# Editing a minibinder against a bacterial core-binding domain protein

The surface covered by this 71-residue minibinder had two main parts. One was a hydrophobic patch of leucines and isoleucine on a helix and its preceding loop. The other was a mixed helical face, where lysines, serines and threonines lay among aromatic and aliphatic side chains. The target was a bacterial core-binding (CB) domain-containing protein. All structures and changes in binding described here were computed, and none was measured.

Target sequence: MNKAQQKRFDSLYRKHLSALKRQGKADSTIDLYSRAIRRVCEYFDSPPDTLTQEQLEGYFESLISTHSWSTVKVDRNGLQFFYKHVLKRDWQWVDIVKPPQEKHLPDVLTLKELERLINGTRERYSGPQI

Starting binder: MRFIELVREMQEDGFTEDEIVAVLDRFMERNGDMSFSELRRKVDTDDDVYEQFDIFLYQFEDELRERRRRQ

The two are predicted to dock like this:
């Protein structure tokens, strides 16, 4: 980035941090949503306010190929916050990036099965010792 | 709805049943020994809780990657 682009990014980044604090976000949320902005800026070597929807689609296509959905989702949510609260742009982020398509699930856990597994774990803690 | 979709996303990311139970159990414990019924309800209806779980899951995966790297 040139000096003018760097100054613009620094201004947007400060606004992002301020908005996160004013919205009452936890420190861990502020940290990860701030990383999202730094990562996209580094990827394009450009302030993120100039990015098109098509550029963001390509960015997330790259992230999905190298990261779990849970990781990509945090980055998406950080960028969604930035665009909504700093840039005042309310994009349809489901159109930019969606959860990975289901391929092969070994077994689909039901709520009942999961509840039984969790209760089994907790039985050892709250068993006869009371 | 949102809760069961979250569980399916973890399975698609390669979480085992034991890992899914561990992340849910740890999140419930750290949030005042929240019950499983309350977790399901809050994840489905409370955007702040849903966001907090996403952050927690990210950190949990980071811990798993660190453990695998040491092996």
């Amino acid at each position: 980035m040139n000096k003018a682009q760097q100054k613009r990014f620094d201004s947007l980044y400060r606004k992002h941090l301020s908005a996160l604090k004013r919205q009452g976000k936890a420190d861990s949320t502020i940290d990860l949503y701030s990383r999202a902005i730094r990562r996209v800026c580094e990827y394009f070597d450009s302030p993120p306010d100039t990015l098109t929807q098509e550029q963001l689609e390509g960015y997330f296509e790259s992230l999905i190929s190298t990261h779990s959905w849970s990781t990509v989702k945090v980055d998406r949510n950080g960028l969604q916050f930035f665009y909504k609260h700093v840039l005042k742009r309310d994009w349809q982020w489901v159109d930019i990036v969606k959860p990975p398509q289901e391929k092969h699930l070994p077994d689909v856990l039901t709520l009942k099965e999961l509840e039984r597994l969790i209760n089994g774990t907790r039985e050892r803690y709250s068993g006869p010792q009371i | 709805m949102r809760f069961i979709e979250l569980v399916r996303e973890m399975q698609e990311d390669g979480f085992t049943e034991d890992e899914i139970v561990a992340v849910l159990d740890r999140f419930m414990e750290r949030n005042g020994d929240m019950s499983f019924s309350e977790l399901r309800r809050k994840v489905d209806t409370d955007d702040d809780v849903y966001e907090q779980f996403d952050i927690f899951l990210y950190q949990f995966e980071d811990e798993l990657r660190e453990r695998r790297r040491r092996q």

Binder helices 1 to 3 covered the hydrophobic patch, while helix 4 and part of helix 1 met the mixed face. Each variant was made from, and compared with, the best design up to that point, called the baseline.

## Polar contacts of helices 1 and 4

The first variant had serine in place of Glu51, a helix 4 residue that formed a salt bridge with target Lys25 and a hydrogen bond with Tyr33. Predicted binding was greatly reduced. The complex could not be modelled reliably, but serine was plausibly too short to reach this part of the target.

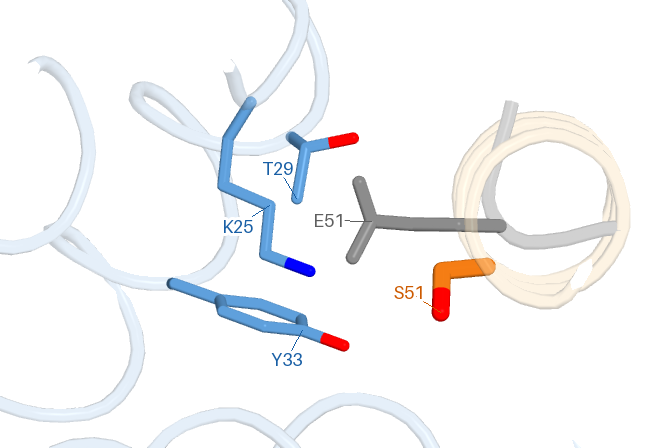
Serine (orange) in place of binder Glu51 (gray), with target Lys25, Thr29 and Tyr33 in blue. In every panel, a dashed line is a polar contact in that particular model; the text counts only contacts that most of the models share.

Next came threonine in place of Asp13 and tyrosine in place of Met28. Asp13, on helix 1, had hydrogen-bonded to the backbone of target Trp69 and Ser70, while Met28, on helix 2, lay against target Ile118 and Arg122. The pair underperformed in silico, and its placement was uncertain. Aspartate suits the exposed backbone amides at the start of a helix, so its loss may have mattered, though the bulkier tyrosine could also have been responsible.

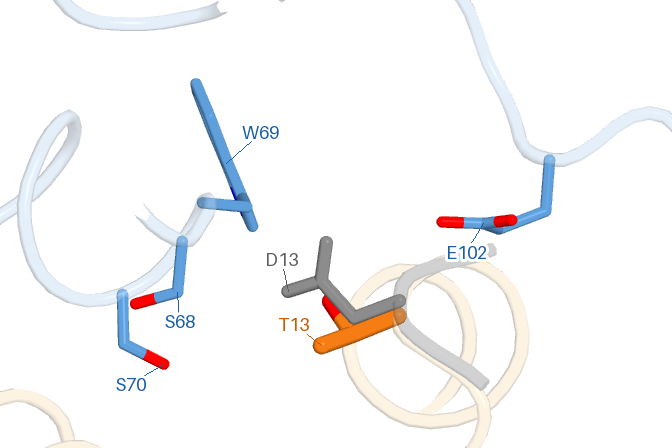
Threonine in place of binder Asp13, beside target Ser68, Trp69, Ser70 and Glu102.

Arginine in place of Glu12, which touched target Glu102 and Leu105, was paired with asparagine in place of Leu24, which touched target Leu114 and Ile118. Predicted binding was essentially unchanged, and the edits were not kept. Arg12 still met Leu105, and Asn24 still met Ile118. New contacts elsewhere, including a hydrogen bond from binder Arg65 to target Ser68, may have offset losses around target Lys73.

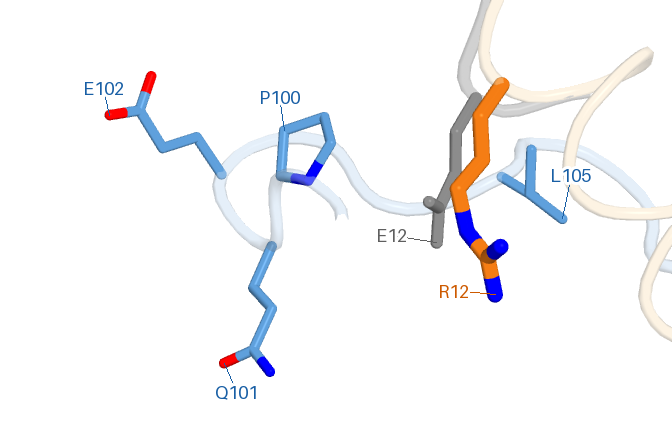
Arginine in place of binder Glu12, near target Pro100, Gln101, Glu102 and Leu105.

## The hydrophobic patch and its neighboring loop

One variant combined aspartate in place of Glu12, glutamine in place of Val21, valine in place of Glu51 and glutamate in place of Arg65. Val21 had rested on target Leu117 and Ile118, Arg65 had only grazed target Thr71, and the two glutamates made the contacts described above. The calculation strongly disfavored it and gave no dependable structure. A polar amide on the hydrophobic patch and another short side chain at position 51 were both reasonable suspects.

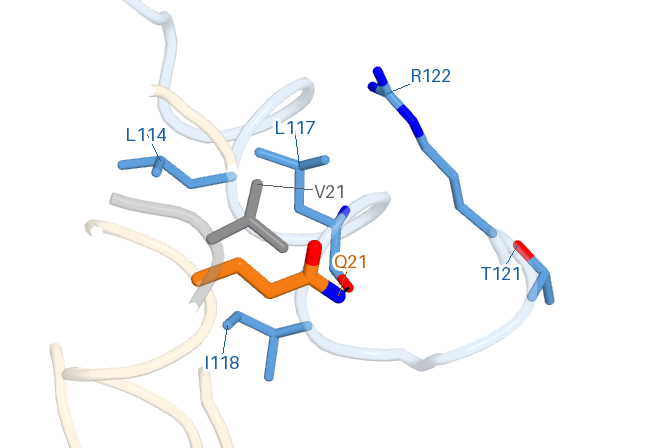
Glutamine in place of binder Val21, with target Leu114, Leu117, Ile118, Thr121 and Arg122.

Serine in place of Asp13 and asparagine in place of Val21 were then tried with tyrosines in place of Phe36 and Arg40. On helix 3, Phe36 had covered target Leu114, Glu115 and Ile118, and Arg40 had leaned on target Leu111. This variant was predicted to bind far worse. No clear arrangement emerged, although added polarity over the patch and loss of the aspartate's backbone bonds could each have contributed.

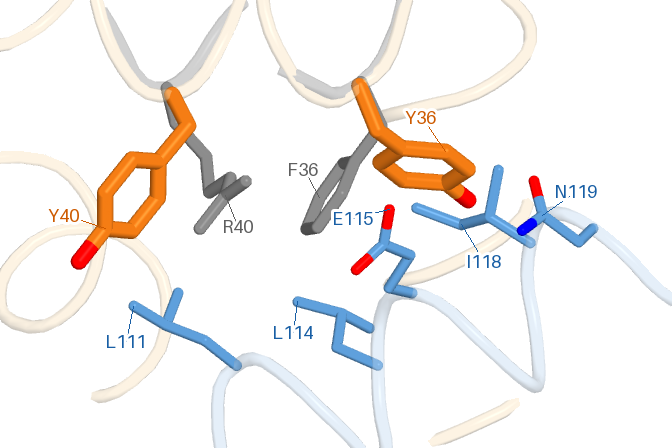
Tyrosines in place of binder Phe36 and Arg40, overlaid on the earlier design's pose, with target Leu111, Leu114, Glu115, Ile118 and Asn119.

Another variant carried leucine in place of Phe3, methionines in place of Gln11 and Glu12, and alanine in place of Asp54. Phe3 had touched target Leu111 and Leu114, Gln11 had hydrogen-bonded to the backbone of target Asp107, Glu12 had met target Leu105, and Asp54 had paired with target Lys73. It underperformed badly in silico, without a trustworthy model of the complex. Methionine could not have replaced the glutamine's hydrogen bond, but that edit was not isolated.

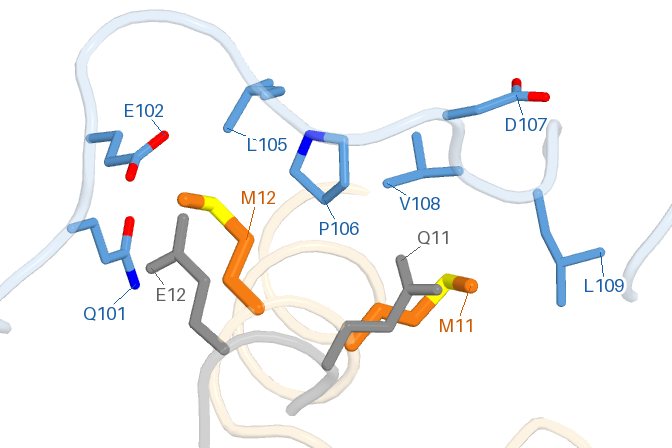
Methionines in place of binder Gln11 and Glu12, along target Gln101, Glu102 and Leu105 through Leu109.

## Helix 4 on the mixed face, helix 2 on the patch

Alanine in place of Val21 came with three helix 4 edits: leucine in place of Asp54, valine in place of Ile55 and tyrosine in place of Gln59. Val21 had sat on the patch and Asp54 against target Lys73. Ile55 had touched target Ser28, Thr29, Leu32 and Val74, whereas Gln59 scarcely reached Ser28. The variant was predicted to bind better and became the baseline.

Tyr59 lay against target Ser28 and Leu32 and hydrogen-bonded to Asp31 and the Ser28 backbone. Leu54 still touched target Lys73 without the salt bridge, Val55 no longer reached target Val74, and Ala21 kept both hydrophobic partners. The tyrosine's added contacts offered a likely explanation, though the gain belonged to the four edits together.

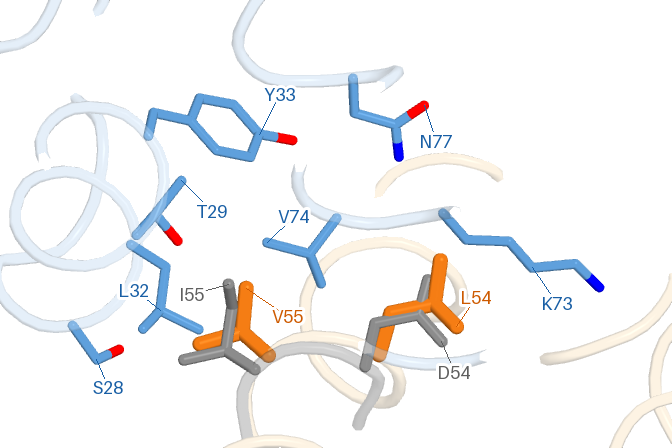
Leucine in place of binder Asp54 and valine in place of Ile55, with target Ser28, Thr29, Leu32, Tyr33, Lys73, Val74 and Asn77.

Methionine in place of Asp25 changed a helix 2 residue that, in this baseline, only brushed target Ile118, Thr121 and Arg122. The calculation showed no real preference, so aspartate stayed. Methionine made fuller contact with all three, which suggested that extra coverage at this edge of the patch was worth little.

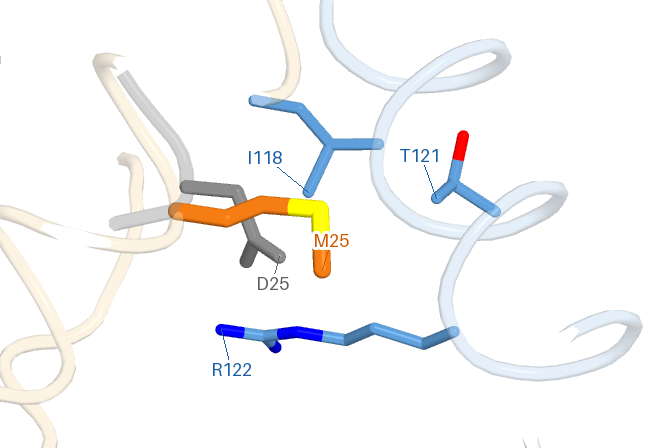
Methionine in place of binder Asp25, next to target Ile118, Thr121 and Arg122.

Threonine in place of Tyr58 removed a helix 4 ring that contacted target Leu32, Thr71 and Val74 and hydrogen-bonded to Arg39. The edit was predicted to stabilize the complex and was carried forward. Thr58 kept the Leu32 contact and hydrogen-bonded to target Ser70, while binder Arg67 reached target Pro128. A compact side chain may have let the helix settle more comfortably.

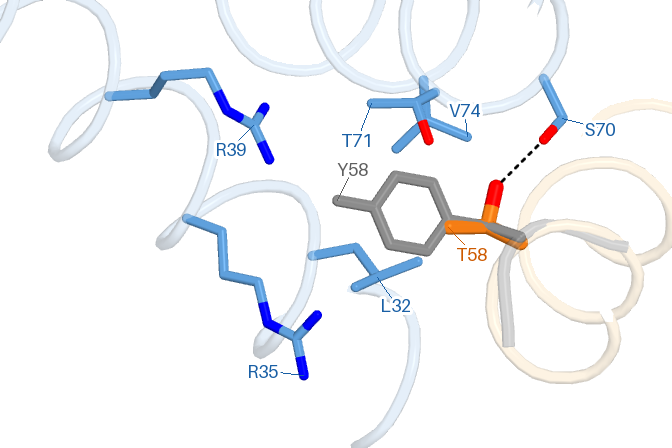
Threonine in place of binder Tyr58, among target Leu32, Arg35, Arg39, Ser70, Thr71 and Val74.

Valine in place of that Thr58, which removed the hydroxyl bonded to target Ser70, came with aspartate in place of Glu29, a helix 2 residue without a consistent target contact. Predicted binding improved, and both edits entered the baseline. Val58 nestled against target Leu32, Ser70 and Val74. Binder Glu51 gained a hydrogen bond to target Asn77 and lost its salt bridge to Lys25. Since Asp29 also made no lasting contact, valine's hydrophobic fit was the likelier cause.

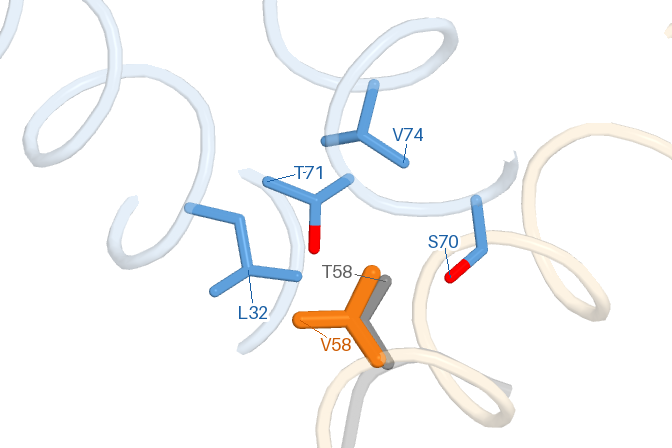
Valine in place of binder Thr58, with target Leu32, Ser70, Thr71 and Val74.

## Around target Ser68, Trp69 and Ser70

The next variant had asparagine in place of Arg8, methionine in place of Glu12, isoleucine in place of Asp13 and valine in place of Ile20. Arg8 had skimmed target Leu105 and Val108, both acids had hydrogen-bonded to target Trp69, and Ile20 had touched target Leu109 and Leu114. It was strongly disfavored by the calculation. Both bonds to Trp69 disappeared, Ile13 made only glancing contact, and Val20 fell short of Leu114. This again pointed to Asp13 as important, without singling it out.

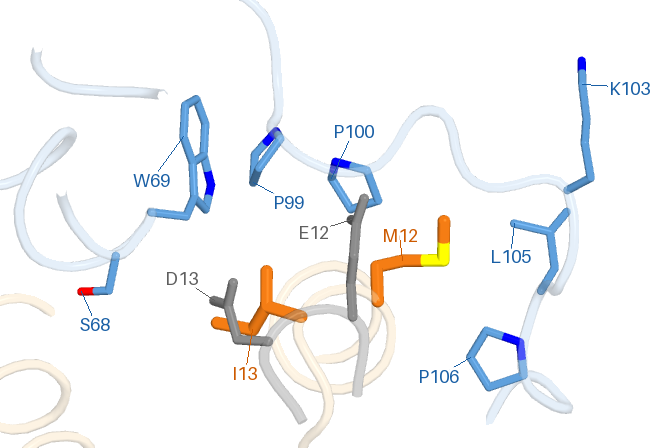
Methionine in place of binder Glu12 and isoleucine in place of Asp13, with target Ser68, Trp69, Pro99, Pro100, Lys103, Leu105 and Pro106.

Asparagine in place of Asp33, a loop residue with no regular target partner, accompanied phenylalanine in place of Leu57, isoleucine in place of Val58 and proline in place of Glu61. The three helix 4 residues had all met target Ser70, and Glu61 had hydrogen-bonded to both it and Ser68. Predicted binding dropped sharply, and the binder could not be placed with confidence. Proline probably disturbed the helix as well as removing those bonds, and the two larger side chains may have added crowding.

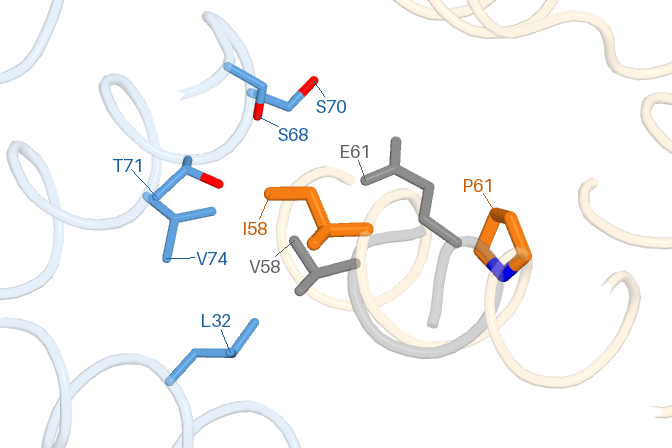
Isoleucine in place of binder Val58 and proline in place of Glu61, near target Leu32, Ser68, Ser70, Thr71 and Val74.

Asparagine in place of Asp33 appeared again, now with phenylalanines in place of Leu6 and Glu9 and isoleucine in place of Ala21. Leu6 had lightly touched target Lys73, Glu9 had formed a salt bridge with that lysine and lain against Trp69, and Ala21 had met target Leu117 and Ile118. The set was predicted to destabilize the complex substantially.

Phe6 made no steady contact, Phe9 touched target Trp69 and Pro99, Ile21 kept alanine's partners, and Asn33 hydrogen-bonded to target Arg122. The lost salt bridge may have outweighed these contacts, especially as binder Glu12 and Tyr50 also lost their hydrogen bonds to target Trp69 and Lys73, respectively.

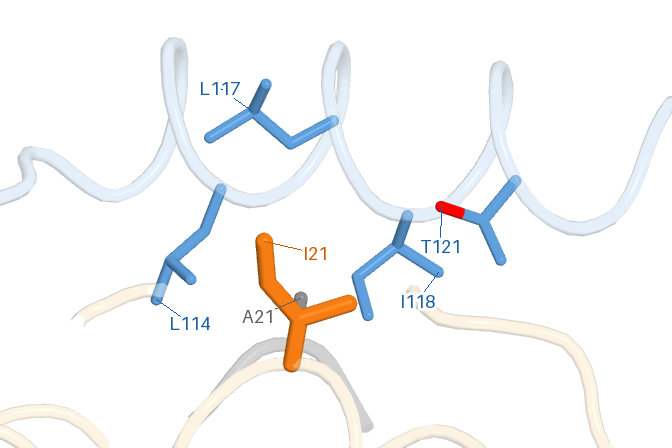
Isoleucine in place of binder Ala21, facing target Leu114, Leu117, Ile118 and Thr121.

Aspartate in place of Glu61 kept the charge but shortened the side chain that bonded to target Ser68 and Ser70. It underperformed the baseline in silico. Asp61 only grazed Ser68 and made neither hydrogen bond, so reach appeared to matter here.

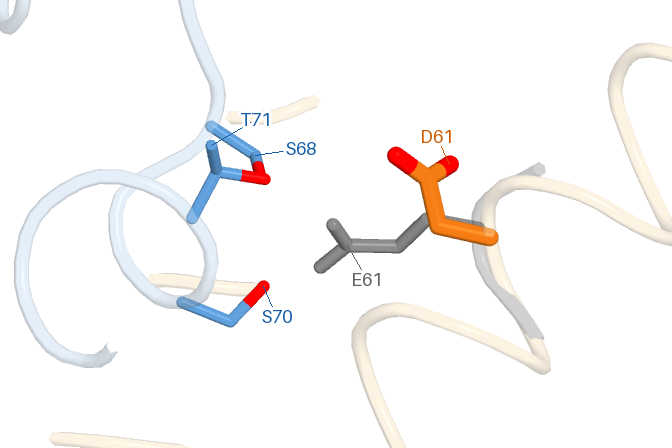
Aspartate in place of binder Glu61, beside target Ser68, Ser70 and Thr71.

## Along the target helix from Ser28 to Tyr33

Leucine in place of Arg8, which had faint contact with the target loop, was combined with phenylalanine in place of Tyr59, which had hydrogen-bonded to target Asp31. Predicted binding stayed about level, and the baseline was retained. Leu8 met target Leu105, and Phe59 lay against target Ser28, Asp31 and Leu32. The ring therefore seemed more important than its hydroxyl, unless the leucine compensated.

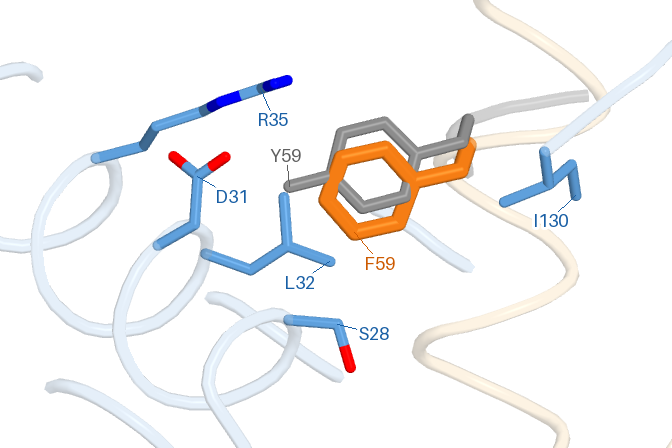
Phenylalanine in place of binder Tyr59, with target Ser28, Asp31, Leu32, Arg35 and Ile130.

Phenylalanine in place of Glu51 removed a carboxylate that by then hydrogen-bonded to target Tyr33 and Asn77. The calculation neither favored nor disfavored it, and glutamate remained. The ring contacted target Thr29, Tyr33 and Asn77, apparently making up for the lost bonds. Alongside the serine and valine variants, this suggested that size mattered more than charge, although those were made on an earlier baseline.

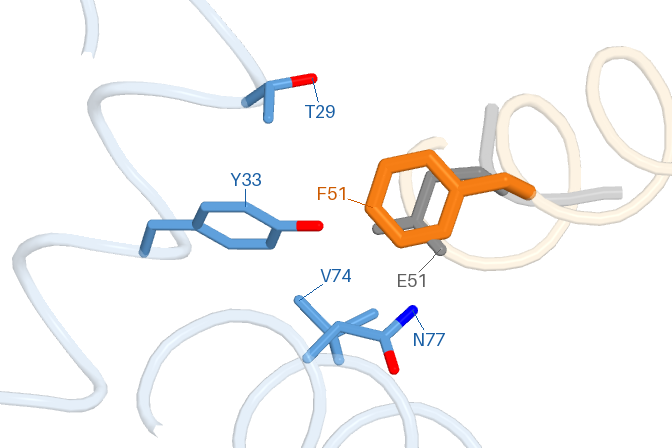
Phenylalanine in place of binder Glu51, with target Thr29, Tyr33, Val74 and Asn77.

## The whole interface

The best design was the baseline established when Asp29 and Val58 were introduced. It also carried Ala21, Leu54, Val55 and Tyr59, and it was predicted to bind far better than the starting binder, with a confidently modelled interface.

Final binder: MRFIELVREMQEDGFTEDEIAAVLDRFMDRNGDMSFSELRRKVDTDDDVYEQFLVFLVYFEDELRERRRRQ

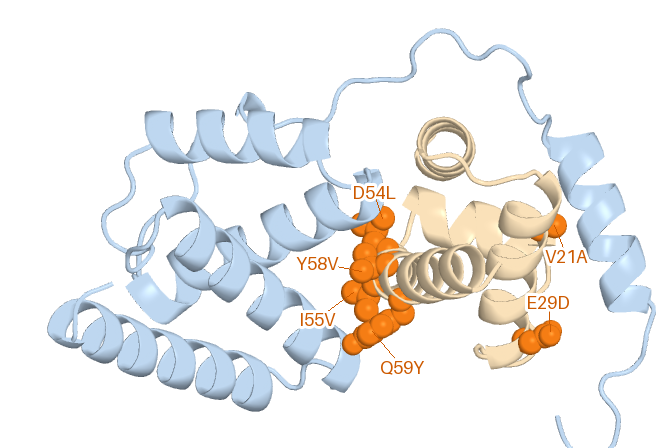
The final complex, with the target pale blue, the binder pale orange and the side chains that differ from the start as orange spheres.

The predictions favored a nonpolar cover for target Leu109, Leu111, Leu114, Leu117 and Ile118, supplied by binder Phe3, Ile4, Val7, Ile20, Ala21, Leu24, Met28 and Phe36. On binder helix 4, they favored compact valine at 58, alongside valine at 55 and an aromatic ring at 59, all gathered around target Leu32. Position 51 did best with a side chain large enough to reach target Tyr33, whether glutamate or phenylalanine.

Among polar contacts, the clearest predicted preference was for binder Glu61, long enough to bond to target Ser68 and Ser70. Evidence from combined edits also supported keeping binder Asp13 at the target Trp69 backbone, Glu9 against target Lys73 and Gln11 along the target loop. The calculations disfavored shortening positions 51 or 61 and, less certainly, polar residues at 21 or proline within helix 4.